Q: The target is a bacterial mannose-6-phosphate isomerase type II C-terminal domain-containing protein.

Target sequence: MATRTDKPWGYELLWSHTEHYAGKIIHIDAGKRLSLQYHNDKCESVLVTSGTLLLHLGRGDDAHVVRLEVGESRDIPPGDIHRFEAPDDGDVEIIEVSTPHLDDVVRLEDDYNRADSLVPPSGGTSESSSKG

Starting minibinder: MKKFSELSPEEKTELAAALAMGFHGASPEGRELAKSVSPEDFDEIEAAVDLSRYPPQVKATLKEFIQRGREIKAAQ

Structure prediction before any mutation:
């Protein structure tokens, strides 16, 4: 049975978590975005099933945004800085599949300063792993 | 964890995304996942994609990923 987790930007449904992969459905409310983040070991791919995904890639001078439409996909290797965003005019839904490293997230920027983050908001550094 | 035969058509469709999209030849985990799937299971996953409620563009992408998984399996 899928496990739903509500987030300030929408929700995710963890559909499967096996020794080979994890599968999630991620729903992002219009105008919302996830943390800017990367993974140390987790390799993932996303496929847009509804709406348009604004996929932020990189940071600083290398930062750019890729628009993914329904049916389009993108691989996100370990170490690649990324952020998922829904445009102001519509929700987006994606399938995310990954290697099974669900706790492997390093948040660089987080709009919501969430209490379950192991990385402090602005400027702080934690030696612990954090989640998106 | 459910056995493959116990998955609903919807669950098989989402598994198709997991089997194909994340691991289409780029990672060791994807190669191991594809190798663990029987040829008959790939056919069943593709049939579930055909029966799904996803838009045609999504089905096409999932089928391309399923075919990549078959290629990985055949190369072992």
């Amino acid at each position: 049975m899928a496990t739903r987790t509500d987030k300030p930007w929408g929700y995710e449904l963890l559909w499967s978590h096996t020794e080979h992969y994890a599968g999630k459905i991620i729903h992002i409310d219009a105008g919302k975005r996830l943390s800017l983040q990367y993974h140390n070991d987790k390799c993932e791919s996303v496929l847009v099933t509804s709406g348009t995904l604004l996929l932020h890639l990189g940071r600083g001078d290398d930062a750019h945004v890729v628009r993914l439409e329904v049916g389009e996909s993108r691989d996100i290797p370990p170490g690649d800085i990324h952020r998922f965003e829904a445009p102001d005019d519509g929700d987006v839904e994606i399938i995310e599949v990954s290697t099974p490293h669900l706790d492997d997230v390093v948040r660089l920027e987080d709009d919501y300063n969430r209490a379950d983050s192991l990385v402090p908001p602005s400027g702080g550094t934690s030696e612990s792993s954090s989640k998106g | 964890m459910k056995k493959f035969s116990e998955l609903s058509p919807e669950e098989k469709t989402e598994l198709a995304a997991a089997l194909a999209m994340g691991f289409h030849g780029a990672s060791p985990e994807g190669r191991e996942l594809a190798k663990s799937v029987s040829p008959e299971d790939f056919d069943e996953i593709e049939a579930a994609v055909d029966l799904s409620r996803y838009p045609p563009q999504v089905k096409a992408t999932l089928k391309e990923f399923i075919q990549r998984g078959r290629e990985i399996k055949a190369a072992q």

A: Every structure and binding outcome here is a computed prediction, not an experimental measurement.

Q: What happens on changing the binder's methionine 1 to tyrosine and valine 58 to asparagine?

A: Computed binding drops sharply. Met1 lay against the target's Thr18, and Val58, in the fourth helix, against its Thr49. The mutant cannot be placed reliably, so its contacts are unknown, and neither swap can be blamed alone.

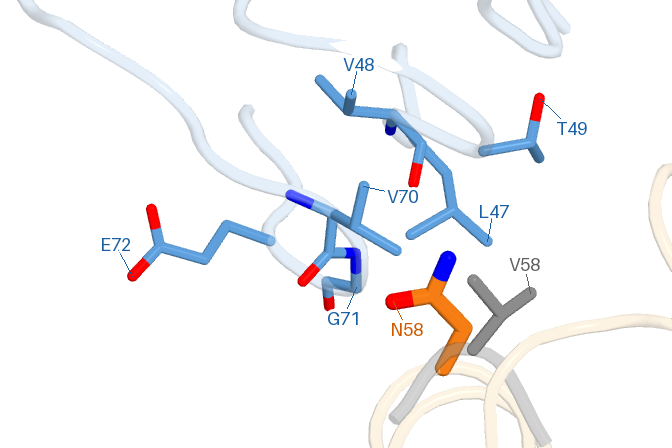
Valine 58 to asparagine, overlaid on the earlier pose near Leu47, Thr49 and Val70, with the old side chain gray, the new one orange and target residues blue. The close-ups each come from a single predicted structure, whose polar contacts are dashed; the text goes by what most predictions agree on, which may be fewer bonds.

Q: And glutamate 11 to aspartate with glutamate 29 to methionine?

A: This ranks far worse than the starting design. Glu11, in the first helix, grazed the target's Trp15, while Glu29, in the second, rested on its Thr99. One swap shortens a side chain and the other removes a charge, but with no trustworthy pose the cause stays open.

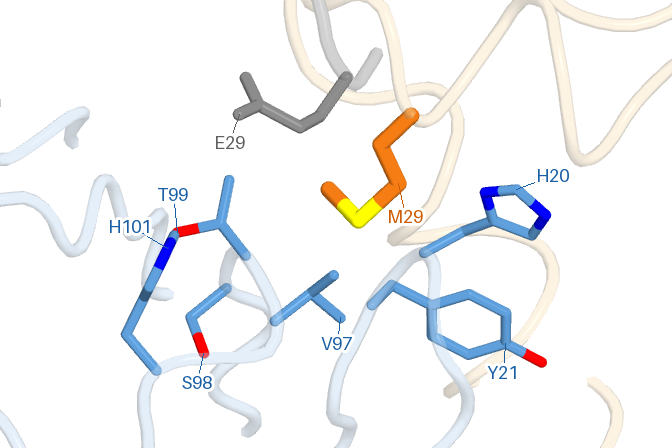
Glutamate 29 to methionine, near the target's His20, Tyr21 and Thr99.

Q: What about leucine 15 to glutamine alone?

A: Computed binding falls steeply, and the binder's placement becomes uncertain. Leu15, in the first helix, lay against the target's Tyr21. A polar amide is probably a poor substitute for a hydrocarbon side chain beside that aromatic ring.

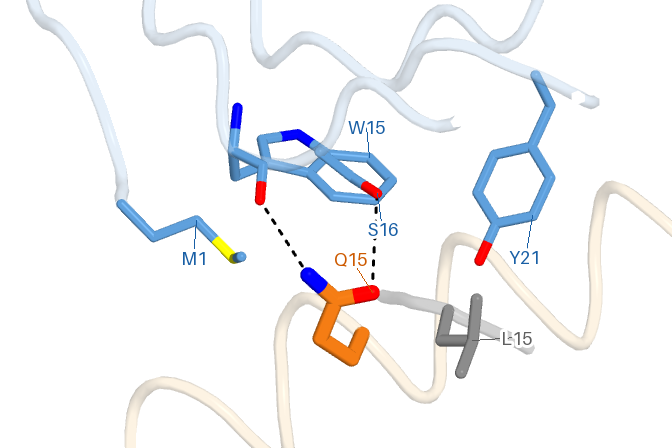
Leucine 15 to glutamine, near the target's Trp15 and Tyr21.

Q: How does glutamate 14 to leucine with methionine 21 to isoleucine fare?

A: It ranks better and becomes the working design. Both positions are in the first helix. Glu14 touched the target's Trp15; leucine also reaches Ile25 and Ile95. Met21 met the target's Val97; isoleucine adds Tyr21 and Ser98. Branched, nonpolar side chains plausibly suit this largely hydrophobic stretch of strands, though the credit belongs to the pair.

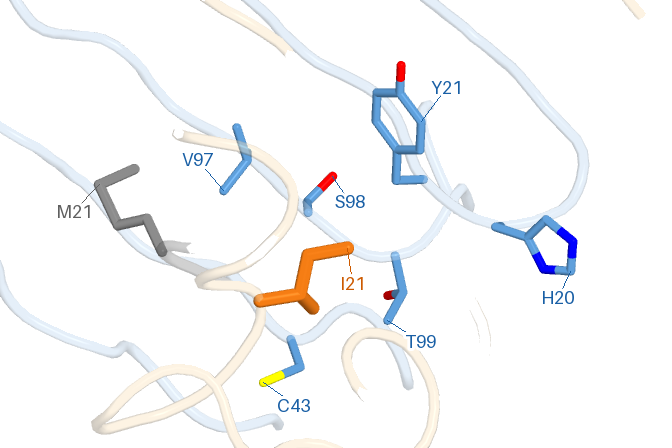
Methionine 21 to isoleucine near the target's Tyr21, Val97 and Ser98, with the old binder overlaid on the new pose.

Q: What does alanine 34 to leucine do on that background?

A: Computed binding goes up, so the swap is kept. Neither residue at this second-helix position holds a lasting contact with the target. Elsewhere, the binder's His24 regains a hydrogen bond to the target's Asp75 that the starting design had, and its Glu29 reaches the target's Pro100. Leucine may help indirectly, by steadying the helix or the fold.

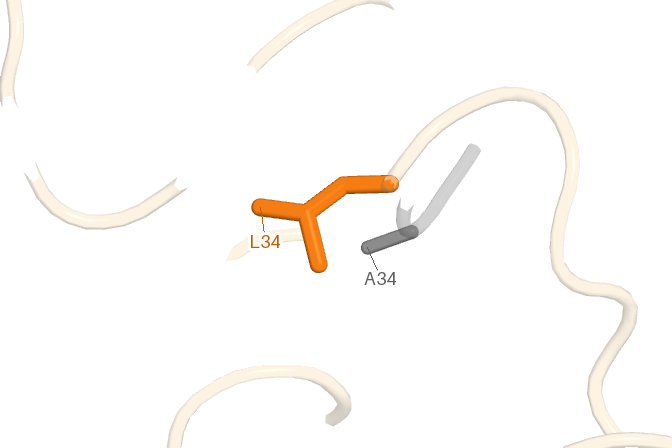
Alanine 34 to leucine, with no target residue near enough to draw.

Q: And alanine 18 to leucine with glycine 30 to glutamate?

A: The mutant ranks far worse. In the first helix, Leu18 keeps alanine's contacts with the target's Tyr21 and Val97 and adds Trp15. Position 30, in the second helix, goes from brushing the target's His20 to brushing Thr99. Meanwhile the binder's Leu15 loses Tyr21, and its Glu29 loses Thr99 and Pro100. Extra bulk at either site may push neighboring residues off the target.

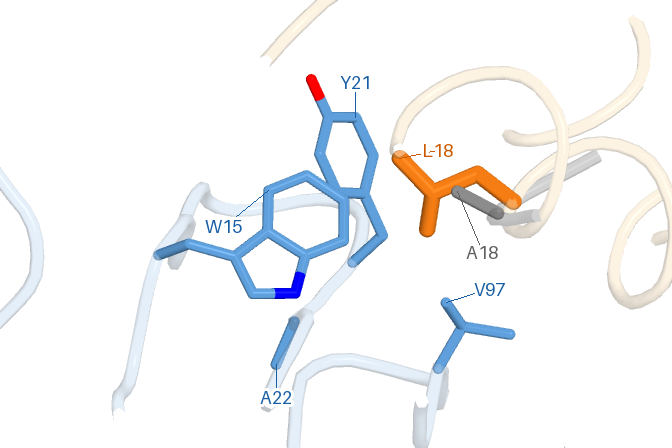
Alanine 18 to leucine, near the target's Trp15, Tyr21 and Val97.

Q: How about valine 58 to isoleucine?

A: Computed binding goes far down, leaving no dependable pose. Valine sat against the target's Thr49, and isoleucine is only one carbon larger. Together with the earlier mutant carrying asparagine here, this suggests a site sensitive to shape, although only isoleucine is tested alone.

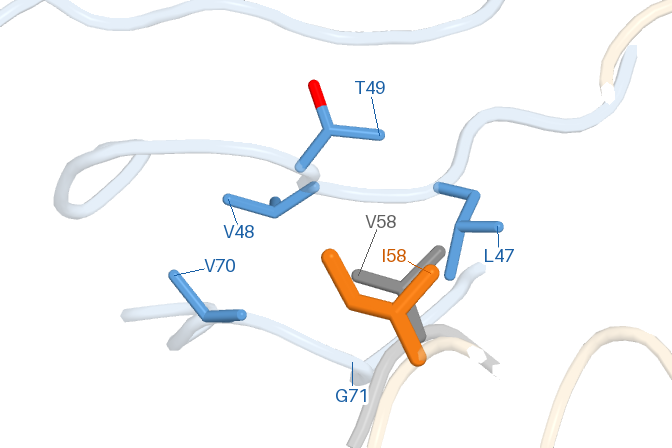
Valine 58 to isoleucine, near the target's Leu47, Thr49 and Val70.

Q: What comes of phenylalanine 65 to tyrosine?

A: The ranking holds about steady, and phenylalanine stays. This fourth-helix ring only skimmed the target's Ser73, whereas tyrosine hydrogen bonds to it. The new bond may merely replace bonds that both hydroxyls would make with water.

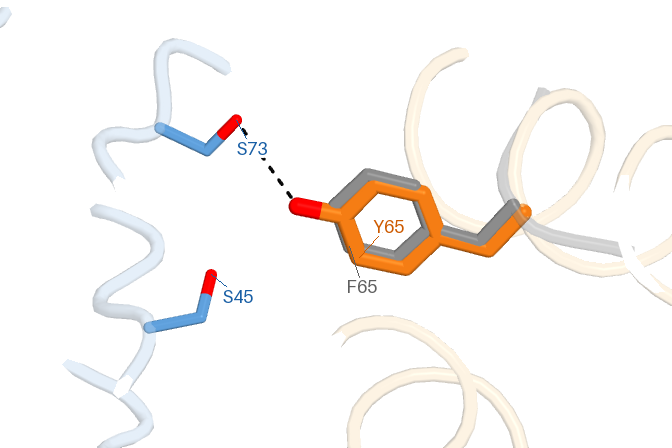
Phenylalanine 65 to tyrosine, near the target's Ser45 and Ser73.

Q: And histidine 24 to asparagine?

A: Computed binding rises, and Asn24 joins the working design. From a binder loop, histidine both leaned on the target's Asp75 and hydrogen bonded to it. Asparagine keeps just the bond. A compact amide may suit the carboxylate better, but the contacts do not clearly explain the gain.

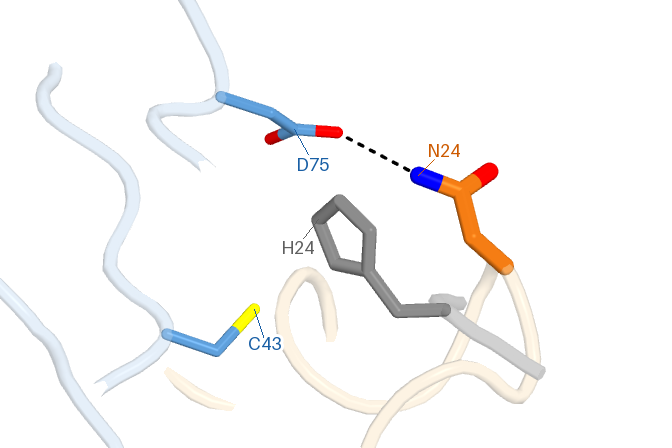
Histidine 24 to asparagine, near the target's Cys43 and Asp75.

Q: Does arginine 53 to lysine change anything?

A: It ranks about the same and is not kept. Both side chains are positively charged, and in this comparison neither engages the target consistently from its loop.

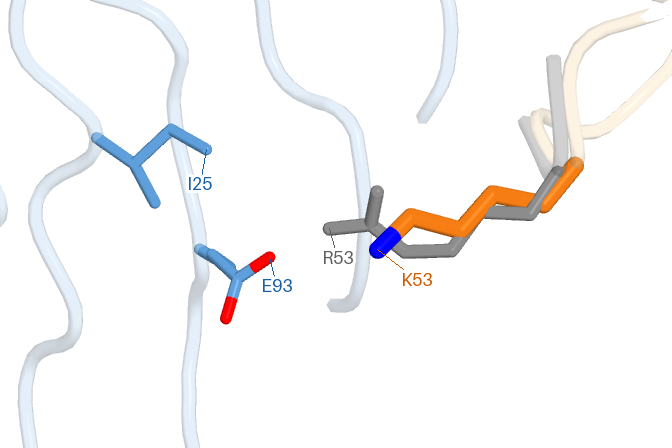
Arginine 53 to lysine, near the target's Ile25 and Glu93.

Q: What about glutamine 57 to lysine with isoleucine 66 to valine?

A: Computed binding is essentially unchanged, so both are left out. In the fourth helix, Gln57 rested on the target's Val70, while lysine only brushes Val70 and Gly71. Position 66 has no persistent contact with the target in either form.

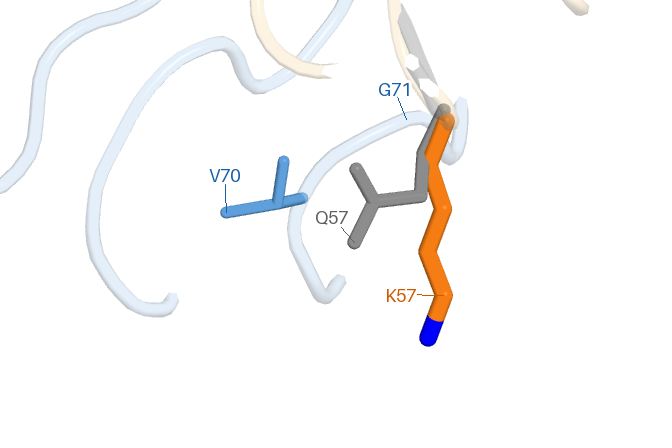
Glutamine 57 to lysine, near the target's Val70 and Gly71.

Q: And phenylalanine 4 to valine with glutamine 57 to lysine?

A: This pair ranks better and is carried forward. Lys57 rests on the target's Val70 much as glutamine did. Position 4, in the opening loop, makes no sustained target contact before or after, but the binder's Met1 now reaches the target's His20. A smaller residue might let that loop settle differently, though neither swap is tested alone.

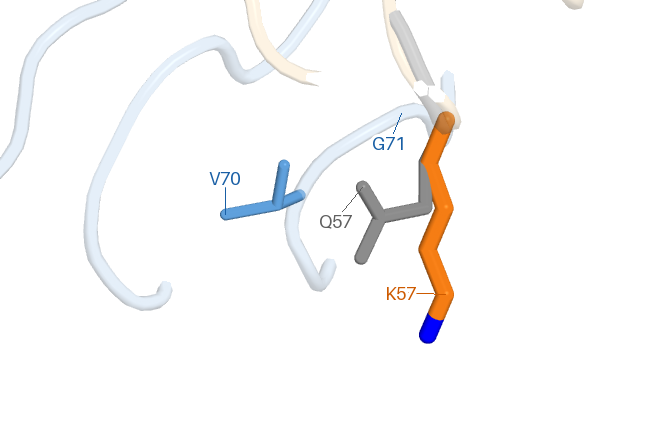
Glutamine 57 to lysine, beside the target's Val70 and Gly71.

Q: How does serine 27 to histidine do?

A: Computed binding stays level, and serine remains. This loop residue grazed the target's Cys43 and Thr99; the larger histidine settles against Cys43 and Pro78. However, the binder's Ile21 loses the target's Tyr21 and Thr99, so gains and losses may cancel.

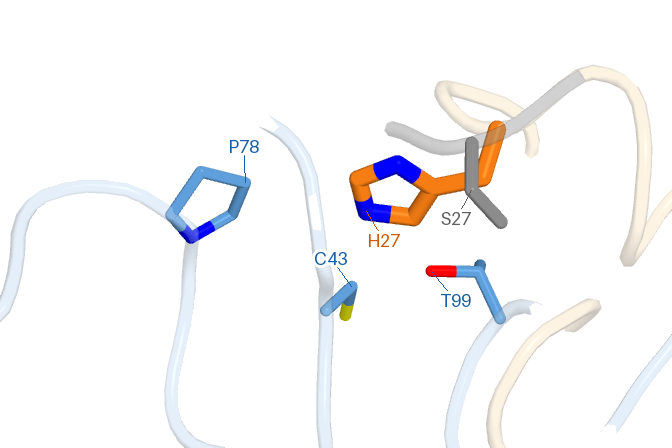
Serine 27 to histidine, near the target's Cys43, Pro78 and Thr99.

Q: What of glutamate 29 to glutamine with lysine 57 back to glutamine?

A: The mutant ranks about even with the working design, which stands. Gln29 lies against the target's His20, Thr99 and Pro100 just as glutamate did, and position 57 stays on its Val70. The bond from the binder's Asn24 to the target's Asp75, absent from the working design's pose, reappears. Neither charge seems essential, unless the two changes offset each other.

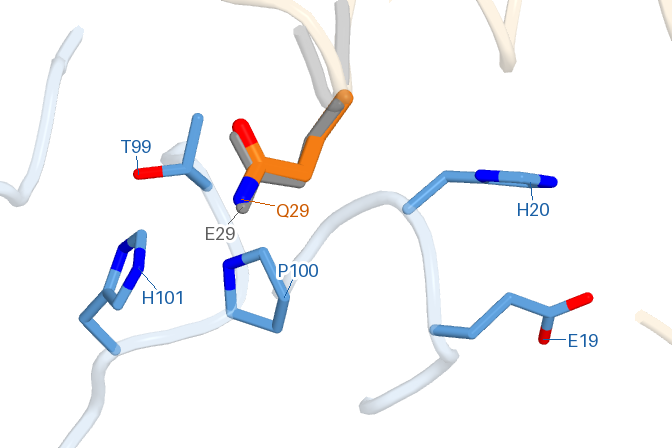
Glutamate 29 to glutamine, near the target's His20, Thr99 and Pro100.

Q: And phenylalanine 65 to leucine?

A: Computed binding hardly moves, so the swap is set aside. Leucine gives up the ring's faint contact with the target's Ser73. Since tyrosine is also neutral, this position probably contributes little to the interface.

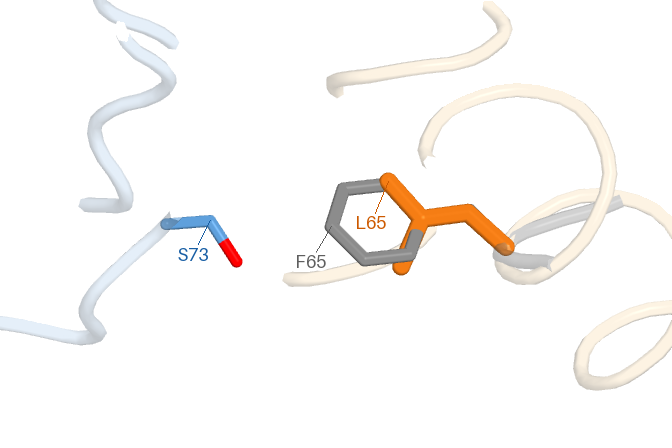
Phenylalanine 65 to leucine, near the target's Ser73.

Q: What does leucine 15 to glutamine do in the present working design?

A: It ranks worse, though less severely than in the starting design, and is dropped. Glutamine trades leucine's nonpolar contact with the target's Tyr21 for a hydrogen bond. The binder's Ala17 gains the target's Ile95, but Met1, Glu10 and Leu14 lose the target's Thr18, Trp15 and Gly23, respectively. The bond apparently cannot make up for the lost packing.

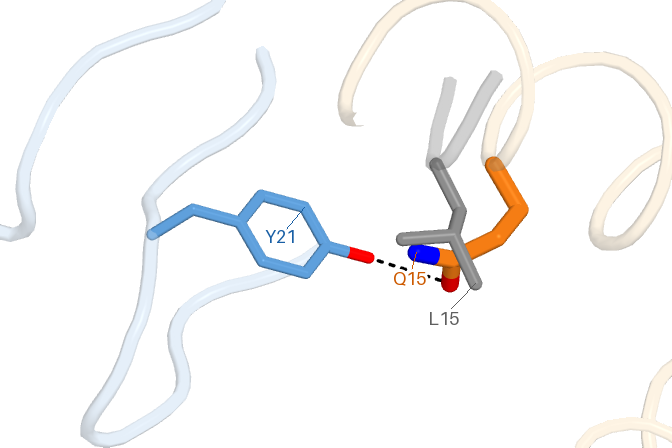
Leucine 15 to glutamine, beside the target's Tyr21.

Q: And leucine 15 to methionine?

A: Computed binding is about the same, and leucine stays. Methionine lies against the target's Tyr21 as leucine does. It resembles glutamine in length but is nonpolar, which suggests that hydrophobic character matters more here than exact shape.

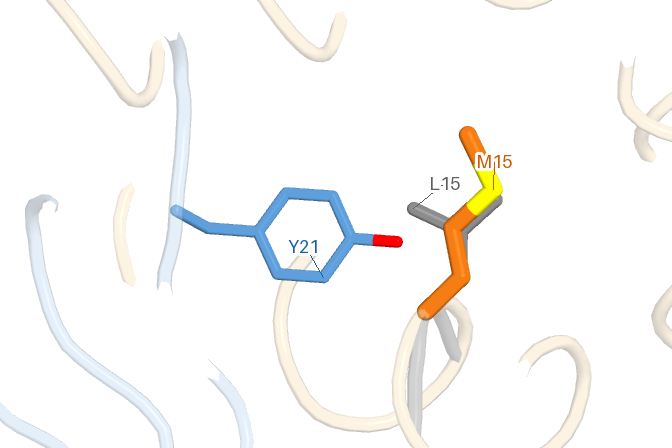
Leucine 15 to methionine, beside the target's Tyr21.

Q: Which design is best overall?

A: The working design, which ranks far better than the start and has a confidently predicted interface. It carries phenylalanine 4 to valine, glutamate 14 to leucine, methionine 21 to isoleucine, histidine 24 to asparagine, alanine 34 to leucine and glutamine 57 to lysine.

Final sequence: MKKVSELSPEEKTLLAAALAIGFNGASPEGRELLKSVSPEDFDEIEAAVDLSRYPPKVKATLKEFIQRGREIKAAQ

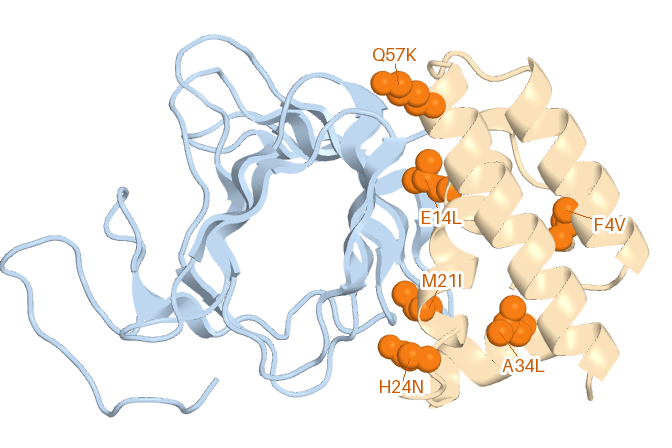
The whole final complex, with the target pale blue, the binder pale orange and side chains that differ from the start as orange spheres.

Q: What does this target want from a binder?

A: The predictions favor a nonpolar face on the binder's first helix. Leu14 covers the target's Trp15 and Ile95, leucine or methionine at 15 meets Tyr21, and Ala18 and Ile21 lie against Tyr21 and Val97. From the second helix, glutamate or glutamine at 29 meets the target's His20, Thr99 and Pro100, and Leu33 meets His20 and Tyr21.

A further patch uses the binder's Tyr54, Val58, Thr61 and Leu62 against the target's Leu47, Thr49 and Ile95, with Thr61 hydrogen bonding to the backbone of the target's Gly71. Of these, only Val58 is varied, and valine is favored. The predictions also prefer asparagine at binder position 24, despite its intermittent bond, and leucine at 34, away from the interface.

They argue against glutamine at 15 and isoleucine at 58. They also disfavor enlarging 18 and 30 together, tyrosine at 1 with asparagine at 58, and aspartate at 11 with methionine at 29, without showing which partner is responsible. An added hydrogen bond or contact does not by itself raise computed binding, especially when existing packing is lost.